A protein surface made largely of β-strands poses a mixed chemical problem. Its nonpolar side chains offer packing, but its exposed backbone groups, hydroxyls and charges need new partners if a binder displaces their water. Here a nanobody meets such a surface on an amino acid-binding ACT domain protein. Every structure and every verdict on binding below comes from computation, not from experiment.

Target sequence: MFVKQISVFLENKPGKLSQVTDILEKNDIDISAISIADTTEFGILRMIVNKPEEAVAAIKAEKFPVSTTEVLAVEVADKPGGLNLALQTLNEAGVSIEYLYSFIKRNGKRALILFRVEDPEKAVEVLQSAGIKLYTTEEINSL

Starting nanobody: DVQLVESGGGLVQPGGSLRLSCAASESIANIDLLAWYRQGPGEQRELVAVIDKDSLAFYADSVKGRFTISRDNAKNMVYLLMSNLRPEDTAVYYCNRLLYDPWGQGTQVTVSS

The two are predicted to dock like this:
């Protein structure tokens, strides 16, 4: 029930982000979700891509530190309160959320939110018990 | 939460070496990016080195060629081998996950003639 996220370390220097996106374009890799968390000195670029193994290899070849992480792809209703159901479900189960960000593409009135949580096995159990759909990597690539 | 505890600091002469250690309270095998930072007297905390899960590393220009970051996932340890130390390397050194709020106490490194 997990999706592979790529996390790339970026110095806060001009052009570093575009260098990474240029690498992905050169290797014909599509970005489905993207977020950057940064400070004044550096950032972490988080992405969901269609070819994660190729992306990691290409980024490493250019000497950017990169790793993969497992995240949850949670379907939510694209309406007021849609995200809140997932958040309340996790909170009531005592599952801490480290971060979240949205998928770029929408699927009708449905949205995908990427969650990084501290107890992912418990998160899967409680979200599914509440009737909340989780996407696999294969399902994401079929969108 | 993963707790990270720094150790190995001390007083060393210019040109000397030290190896800093960072012990994690649980497995680091799935932690994306781990880093060493330092904070000198009256200075802001600055990034020193970053290492990914496959041991690819980035170094600040001020330490490149002199410092080596490494990780031992089996022992849940991160290391910083510091060589050819200079007085400007004097700082409290911290180990942490990138962009993670809780900070340890750090370990003091003092380079003094």
């Amino acid at each position: 029930m997990f999706v592979k996220q790529i996390s790339v370390f970026l110095e806060n220097k001009p052009g570093k982000l575009s260098q990474v996106t240029d690498i992905l374009e050169k290797n014909d890799i599509d970005i489905s979700a993207i977020s950057i968390a940064d400070t004044t000195e550096f950032g972490i670029l988080r992405m969901i891509v269609n070819k994660p193994e190729e992306a990691v290899a290409a980024i490493k070849a250019e000497k950017f530190p990169v790793s993969t992480t497992e995240v949850l792809a949670v379907e939510v209703a694209d309406k007021p309160g849609g995200l809140n159901l997932a958040l309340q479900t996790l909170n009531e189960a005592g599952v801490s959320i480290e971060y979240l960000y949205s998928f770029i593409k929408r699927n009708g009135k449905r949205a995908l939110i990427l969650f990084r949580v501290e107890d992912p096995e418990k998160a899967v159990e409680v979200l599914q018990s509440a009737g909340i759909k989780l996407y696999t990597t294969e399902e994401i690539n079929s969108l | 939460d993963v707790q990270l505890v720094e150790s190995g600091g001390g007083l060393v002469q210019p040109g000397g070496s030290l190896r800093l250690s960072c012990a994690a309270s649980e497995s680091i095998a799935n932690i994306d990016l781990l880093a060493w930072y330092r904070q000198g007297p009256g200075e802001q905390r600055e990034l020193v080195a970053v290492i990914d899960k496959d041991s690819l590393a980035f170094y600040a220009d001020s330490v490149k060629g002199r410092f080596t970051i490494s990780r031992d996932n089996a022992k849940n340890m991160v290391y910083l081998l510091m060589s050819n130390l200079r007085p400007e390397d004097t700082a409290v050194y911290y180990c942490n996950r990138l962009l993670y709020d809780p900070w340890g106490q750090g370990t003091q490194v003092t380079v003094s003639s």

Numbering runs sequentially along each chain and follows no antibody scheme. Changes are always in the binder, and each round is compared with the parent sequence, the best design up to that point.

Round 1 changes Leu33 to Gln in CDR1 and Asp52 to Leu in CDR2. Both original residues rest against the target's Pro65, and Asp52 also forms a salt bridge with its Lys60. Predicted affinity falls, and the parent sequence stays. The binder shifts: Gln33 hydrogen-bonds to the target's Arg46, Leu52 only grazes its Ser67, and the binder's Asp54 loses its own salt bridge to Lys60. The lost packing and charge pairs may outweigh the gains, though neither change can be blamed alone.

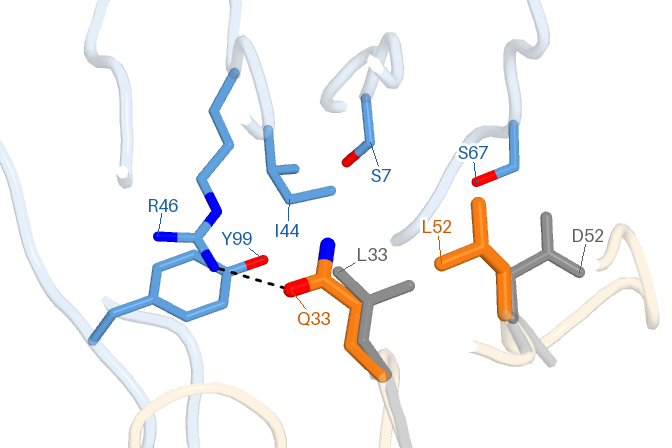
Leu33 to Gln and Asp52 to Leu near the target's Arg46 and Ser67, with the old binder laid onto the new pose, old side chains gray, new ones orange and target residues blue. Each close-up shows one of several predicted models, with close polar atoms joined by dashes; a bond that most other predictions lack is treated as absent in the text.

Round 2 changes Asp54 to Trp in CDR2, where the aspartate lies against the target's Lys60 and pairs with its charge. The variant comes out behind in the prediction and is dropped. Tryptophan still touches the lysine but cannot form a salt bridge, which suggests that charge matters more than contact area here.

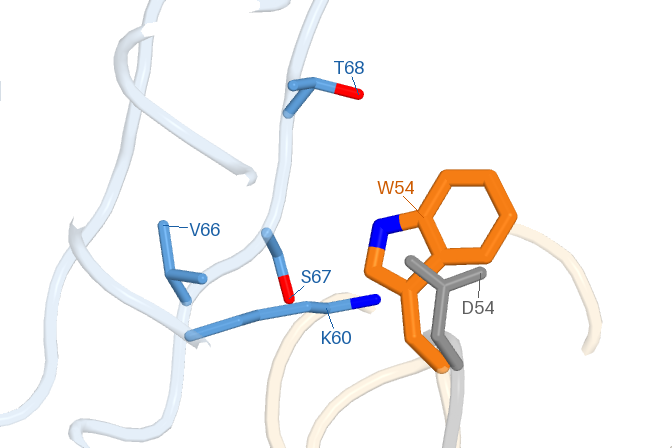
Asp54 to Trp, with the target's Lys60, Val66, Ser67 and Thr68.

Round 3 changes Asp52 to Tyr, replacing a contact with the target's Lys60 and Pro65. This is a far poorer predicted binder, and it is set aside. No reliable bound arrangement emerges, so there are no new contacts to read. The ring may simply be too large for the space.

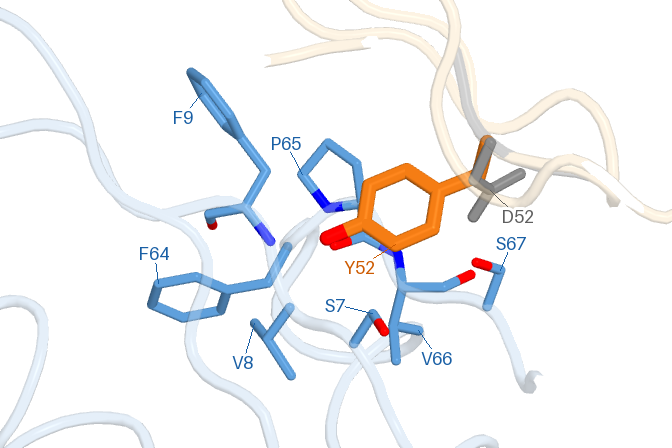
Asp52 to Tyr, laid onto the earlier design's pose beside the target's Phe64 to Ser67.

Round 4 changes Asp52 to Ser, again replacing the residue that meets the target's Lys60 and Pro65. Predicted affinity rises sharply, and this becomes the parent sequence. Serine gives up the salt bridge but nestles against the target's Pro65 and Val66, while the binder's Lys53 gains a backbone hydrogen bond to Ser67. The binder's Leu56 and Tyr100 also reach the target's Phe64 and Glu118, respectively. A small, neutral side chain probably lets CDR2 settle closer to the strand, a fit that can be worth more than a charge pair.

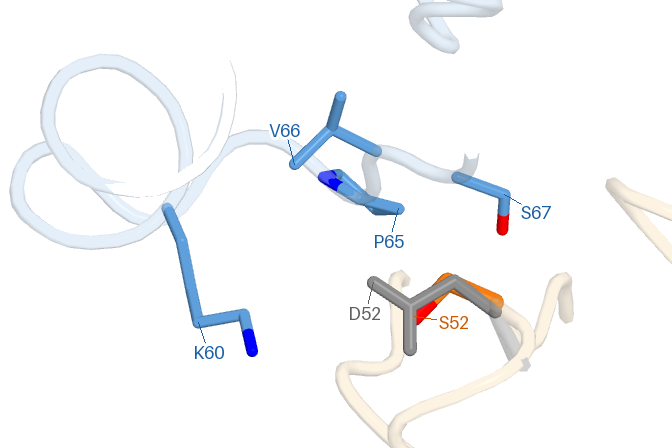
Asp52 to Ser, with the target's Lys60, Pro65, Val66 and Ser67.

Round 5 changes Leu33 to Phe and Lys53 to Asn. In this parent sequence, Leu33 touches the target's Phe9, Ile44 and Pro65, while Lys53 hydrogen-bonds through its backbone to Ser67 and also bonds to the backbone of Thr68. The pair is predicted to improve binding, and both changes are carried forward. Phe33 extends the packing to the target's Ser7 and Val8, and Asn53 keeps the lysine's bonds while adding another to Ser67. The binder's Asn30 gains contact with the target's Thr69 and the backbone of Glu70, although Tyr100 loses its bond. A broad ring suits a nonpolar patch and an amide suits a hydroxyl, but their contributions cannot be separated.

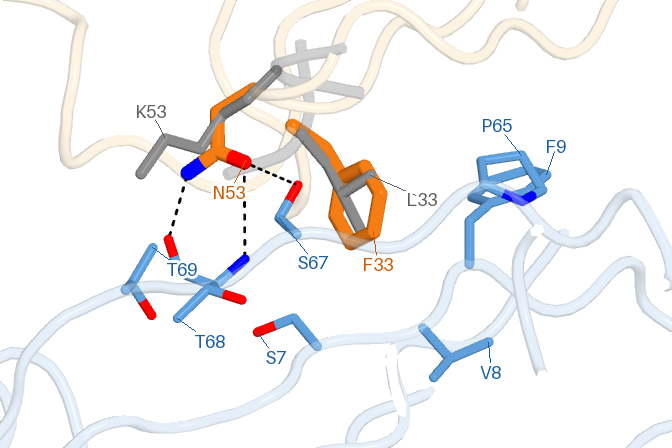
Leu33 to Phe and Lys53 to Asn, with the target's Ser7, Val8, Phe9, Pro65, Ser67 and Thr68.

Round 6 changes Asp32 to Ser in CDR1. The aspartate hydrogen-bonds to the target's Ser7 and, through its backbone, to Ser67. The result is inferior by the score and is not kept. Serine bonds to Ser67 and Thr69 but leaves Ser7, and the binder's Asn30 loses its hold on the target's Thr69, Glu70 and Arg116. Asp32 may therefore help position the surrounding loop.

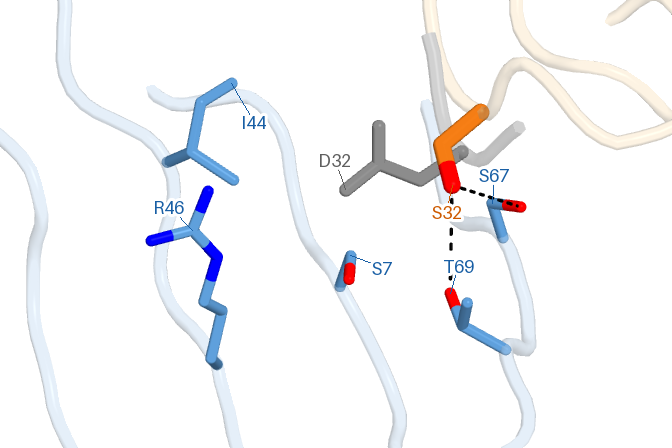
Asp32 to Ser, with the target's Ser7, Ser67 and Thr69.

Round 7 changes Ser52 to Leu and, in CDR3, Arg97 to Gln. Ser52 now touches the target's Pro65 and bonds to the backbone of Val66, while Arg97 pairs with the target's Glu98 but sits near its like-charged Arg116. Predicted affinity falls steeply, so the parent sequence stands. Leucine lies along Pro65 to Ser67 but cannot make the serine's hydrogen bond, Gln97 finds no lasting partner, and CDR1 loses bonds too. Crowding at 52, the missing salt bridge, or both could be responsible.

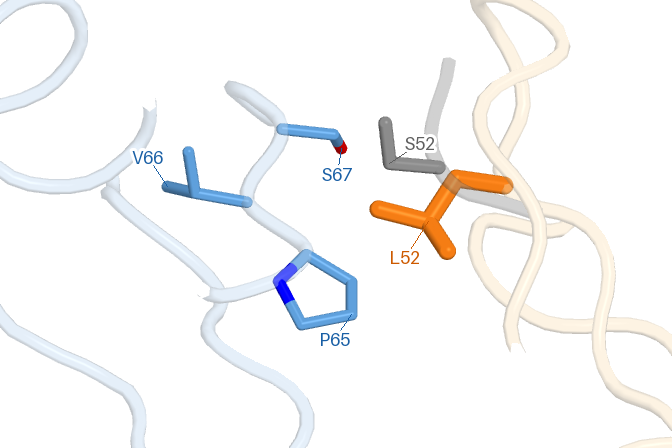
Ser52 to Leu, with the target's Pro65, Val66 and Ser67.

Round 8 changes Ser52 to Asn and Leu98 to Val. The serine contacts the target's Pro65 and Val66, and the CDR3 leucine covers its Phe9, Phe42 and Ile44. The variant comes out far behind in the prediction and is discarded. Val98 touches the same residues, and Asn52 keeps the bond to Val66, but the packing of position 52 on Pro65 goes, as do bonds from the binder's Asn30 and Asp32. The larger residue at 52 may disturb the fit, although the shorter valine could contribute.

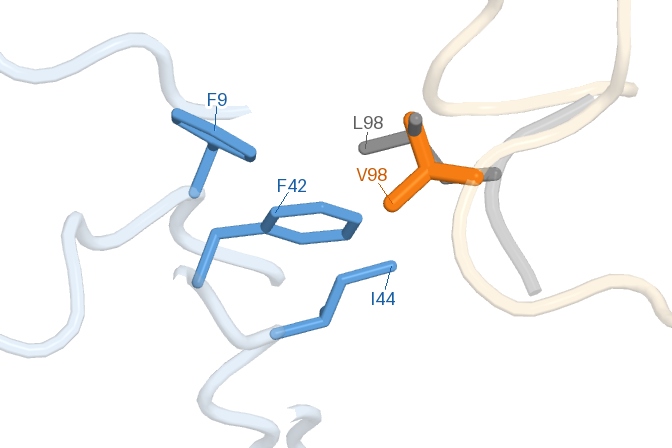
Leu98 to Val, with the target's Phe9, Phe42 and Ile44.

Round 9 changes Asp32 to Pro and Phe33 to Leu. Asp32 bonds to the target's Ser7 and Ser67, and Phe33 spans Ser7 to Phe9, Ile44 and Pro65. Together the changes are predicted to impair binding, and neither is retained. Proline keeps the backbone bond to Ser67 but only packs against Ser7, while leucine no longer reaches Ser7 or Val8. The binder's Asn30 and Ser52 also lose backbone partners. Both polar anchoring and packing appear to suffer.

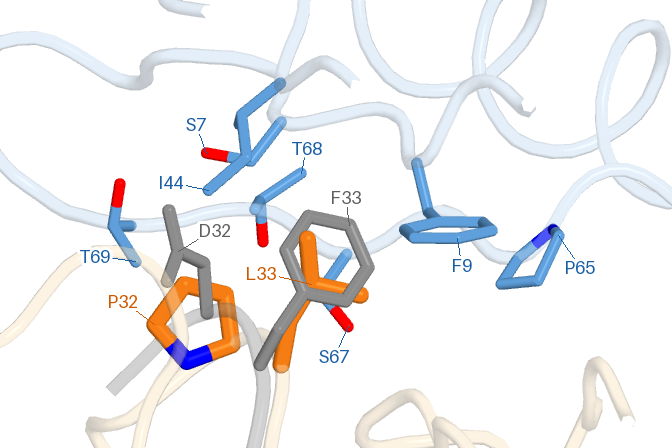
Asp32 to Pro and Phe33 to Leu, with the target's Ser7, Phe9, Ile44, Pro65 and Ser67.

Round 10 changes Asp32 to Ala and Leu99 to Val. Asp32 engages the target's Ser7 and Ser67, while Leu99, in CDR3, lies on its Ala37, Phe42 and Ile44. This is a poorer predicted binder, and the parent sequence remains. Alanine retains only the backbone bond to Ser67, and valine leaves the nonpolar patch, merely brushing the target's Arg46. Either shortened side chain could account for the decline.

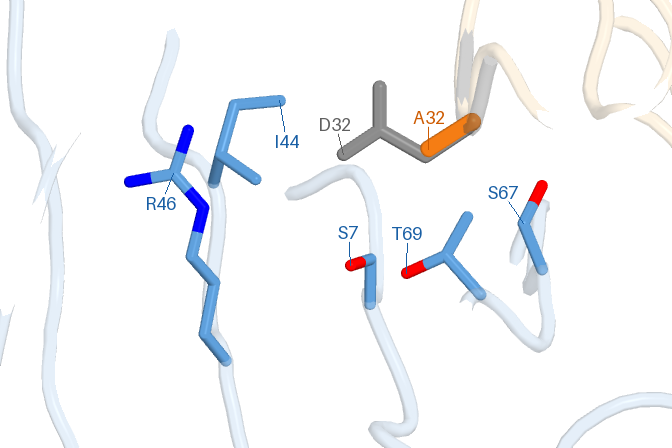
Asp32 to Ala, with the target's Ser7, Arg46 and Ser67.

Round 11 changes Ala57 to Pro and Phe58 to Leu in CDR2. Ala57 scarcely meets the target's Pro65, and Phe58 rests on its Phe9 and Glu11. Predicted affinity is about level, so the changes are not adopted. Pro57 stays marginal, while Leu58 keeps the ring's partners and adds Pro65. Nonpolar contact at 58 apparently need not be aromatic, at least alongside this proline.

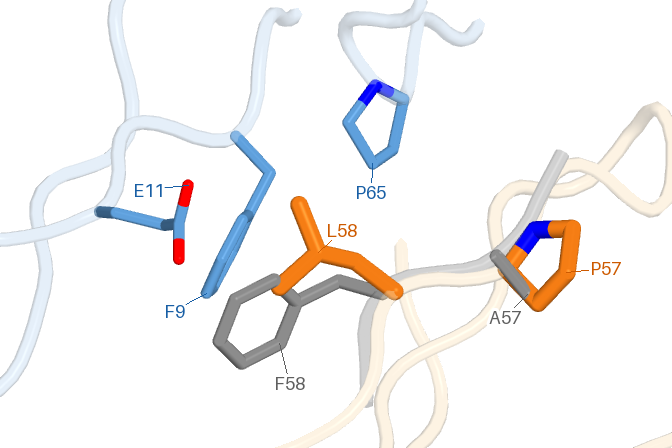
Ala57 to Pro and Phe58 to Leu, with the target's Phe9, Glu11 and Pro65.

Round 12 changes Asp32 to Lys, reversing the charge of the residue bonded to the target's Ser7 and Ser67. The variant is far inferior by the score and is dropped. Lysine rests on Ser67 without either hydrogen bond, and the binder's Asn30 leaves Thr69 and Glu70. Every replacement so far at 32 loses the hydrogen bond to Ser7. Lysine's length, or its positive charge near the target's Arg46, may add to the cost.

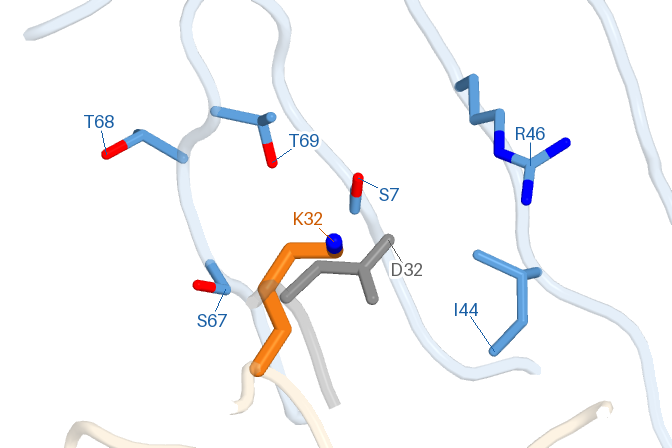
Asp32 to Lys, with the target's Ser7, Arg46, Ser67 and Thr69.

Round 13 changes Leu56 to Glu in CDR2 and Leu98 to Phe. Leu56 touches the target's Lys60 and Pro65, and Leu98 its Phe9, Phe42 and Ile44. The prediction hardly moves, and the parent sequence is kept. Glu56 packs as the leucine does, forming no salt bridge with Lys60. Phe98 adds the target's Gly43, and contact with Phe42 is gained by the binder's Phe58 but lost by Leu99. Packing seems to be redistributed with little net gain.

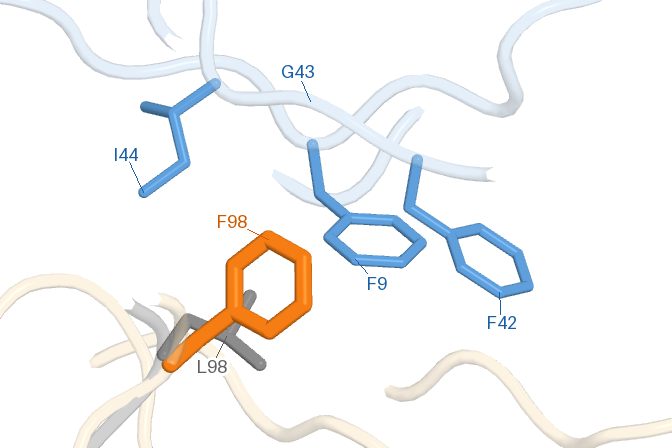
Leu98 to Phe, with the target's Phe9, Phe42, Gly43 and Ile44.

Round 14 changes Ser52 to Gln, replacing the hydroxyl that sits by the target's Pro65 and bonds to the Val66 backbone. Predicted affinity drops heavily, and the serine stays. Glutamine touches both residues without that bond, and the binder's Asn30 and Asp32 lose bonds to the target's Glu70 and Ser67. As a lone change, it supports the inference that this position has little room, even for a polar side chain.

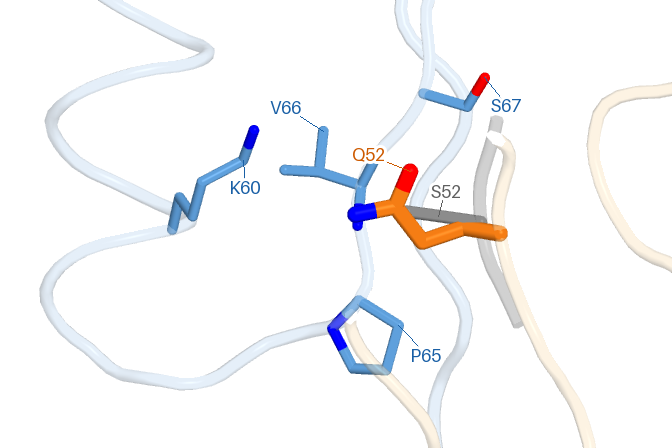
Ser52 to Gln, with the target's Lys60, Pro65, Val66 and Ser67.

Round 15 changes Phe33 to Gln and Asn53 to Tyr. Phe33 covers the patch around the target's Phe9, and Asn53 bonds to its Ser67 and Thr68. The pair is predicted to impair binding severely and is not kept. The binder shifts, with Gln33 retaining Ile44 and bonding to the target's Arg46 and Glu98, while Tyr53 makes only glancing contacts. As in round 1, Gln33 accompanies a displaced binder, hinting that it favors polar partners over the patch, though it is never tested alone.

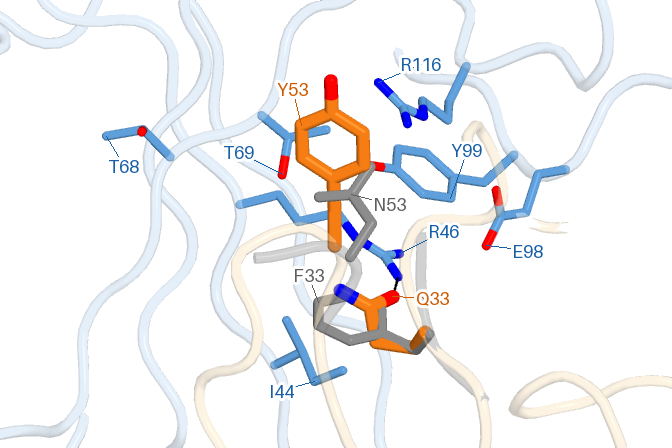
Phe33 to Gln and Asn53 to Tyr near the target's Ile44, Arg46, Thr68 and Glu98, with the old binder laid onto the new pose.

The best design overall comes from round 5 and carries Leu33 to Phe, Asp52 to Ser and Lys53 to Asn. It is a far better predicted binder than the start, with a confidently modelled interface.

Final nanobody: DVQLVESGGGLVQPGGSLRLSCAASESIANIDFLAWYRQGPGEQRELVAVISNDSLAFYADSVKGRFTISRDNAKNMVYLLMSNLRPEDTAVYYCNRLLYDPWGQGTQVTVSS

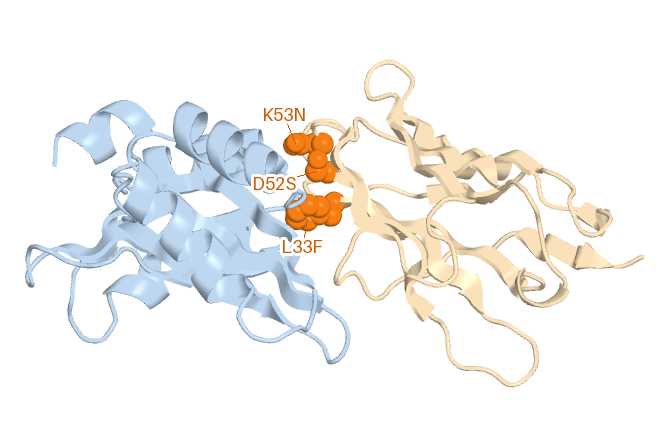
The whole final complex, with the target pale blue, the binder pale orange and side chains that differ from the start as orange spheres.

For this target, the predictions favor nonpolar cover over Phe9, Phe42, Ile44 and Pro65, supplied by the binder's Phe33, Leu98 and Leu99, with support from Leu47, Val50 and Phe58. Alongside it, they favor compact polar residues meeting the target's Ser7 and the strand from Val66 to Glu70: Asn30, Asp32, Asn53 and, most clearly, a small serine at 52. Asp54 supplies a useful negative charge at the target's Lys60, while Arg97 pairs with Glu98, though its value is not isolated. Binder positions 56, 57, 58 and 98 accept some paired changes with little predicted effect.

The predictions argue against anything larger than serine at 52, replacing Asp32, especially with lysine, and trading the charge at 54 for bulk. Less certainly, because these come only in pairs, they disfavor glutamine at 33 or 97, tyrosine at 53, and valine at 98 or 99.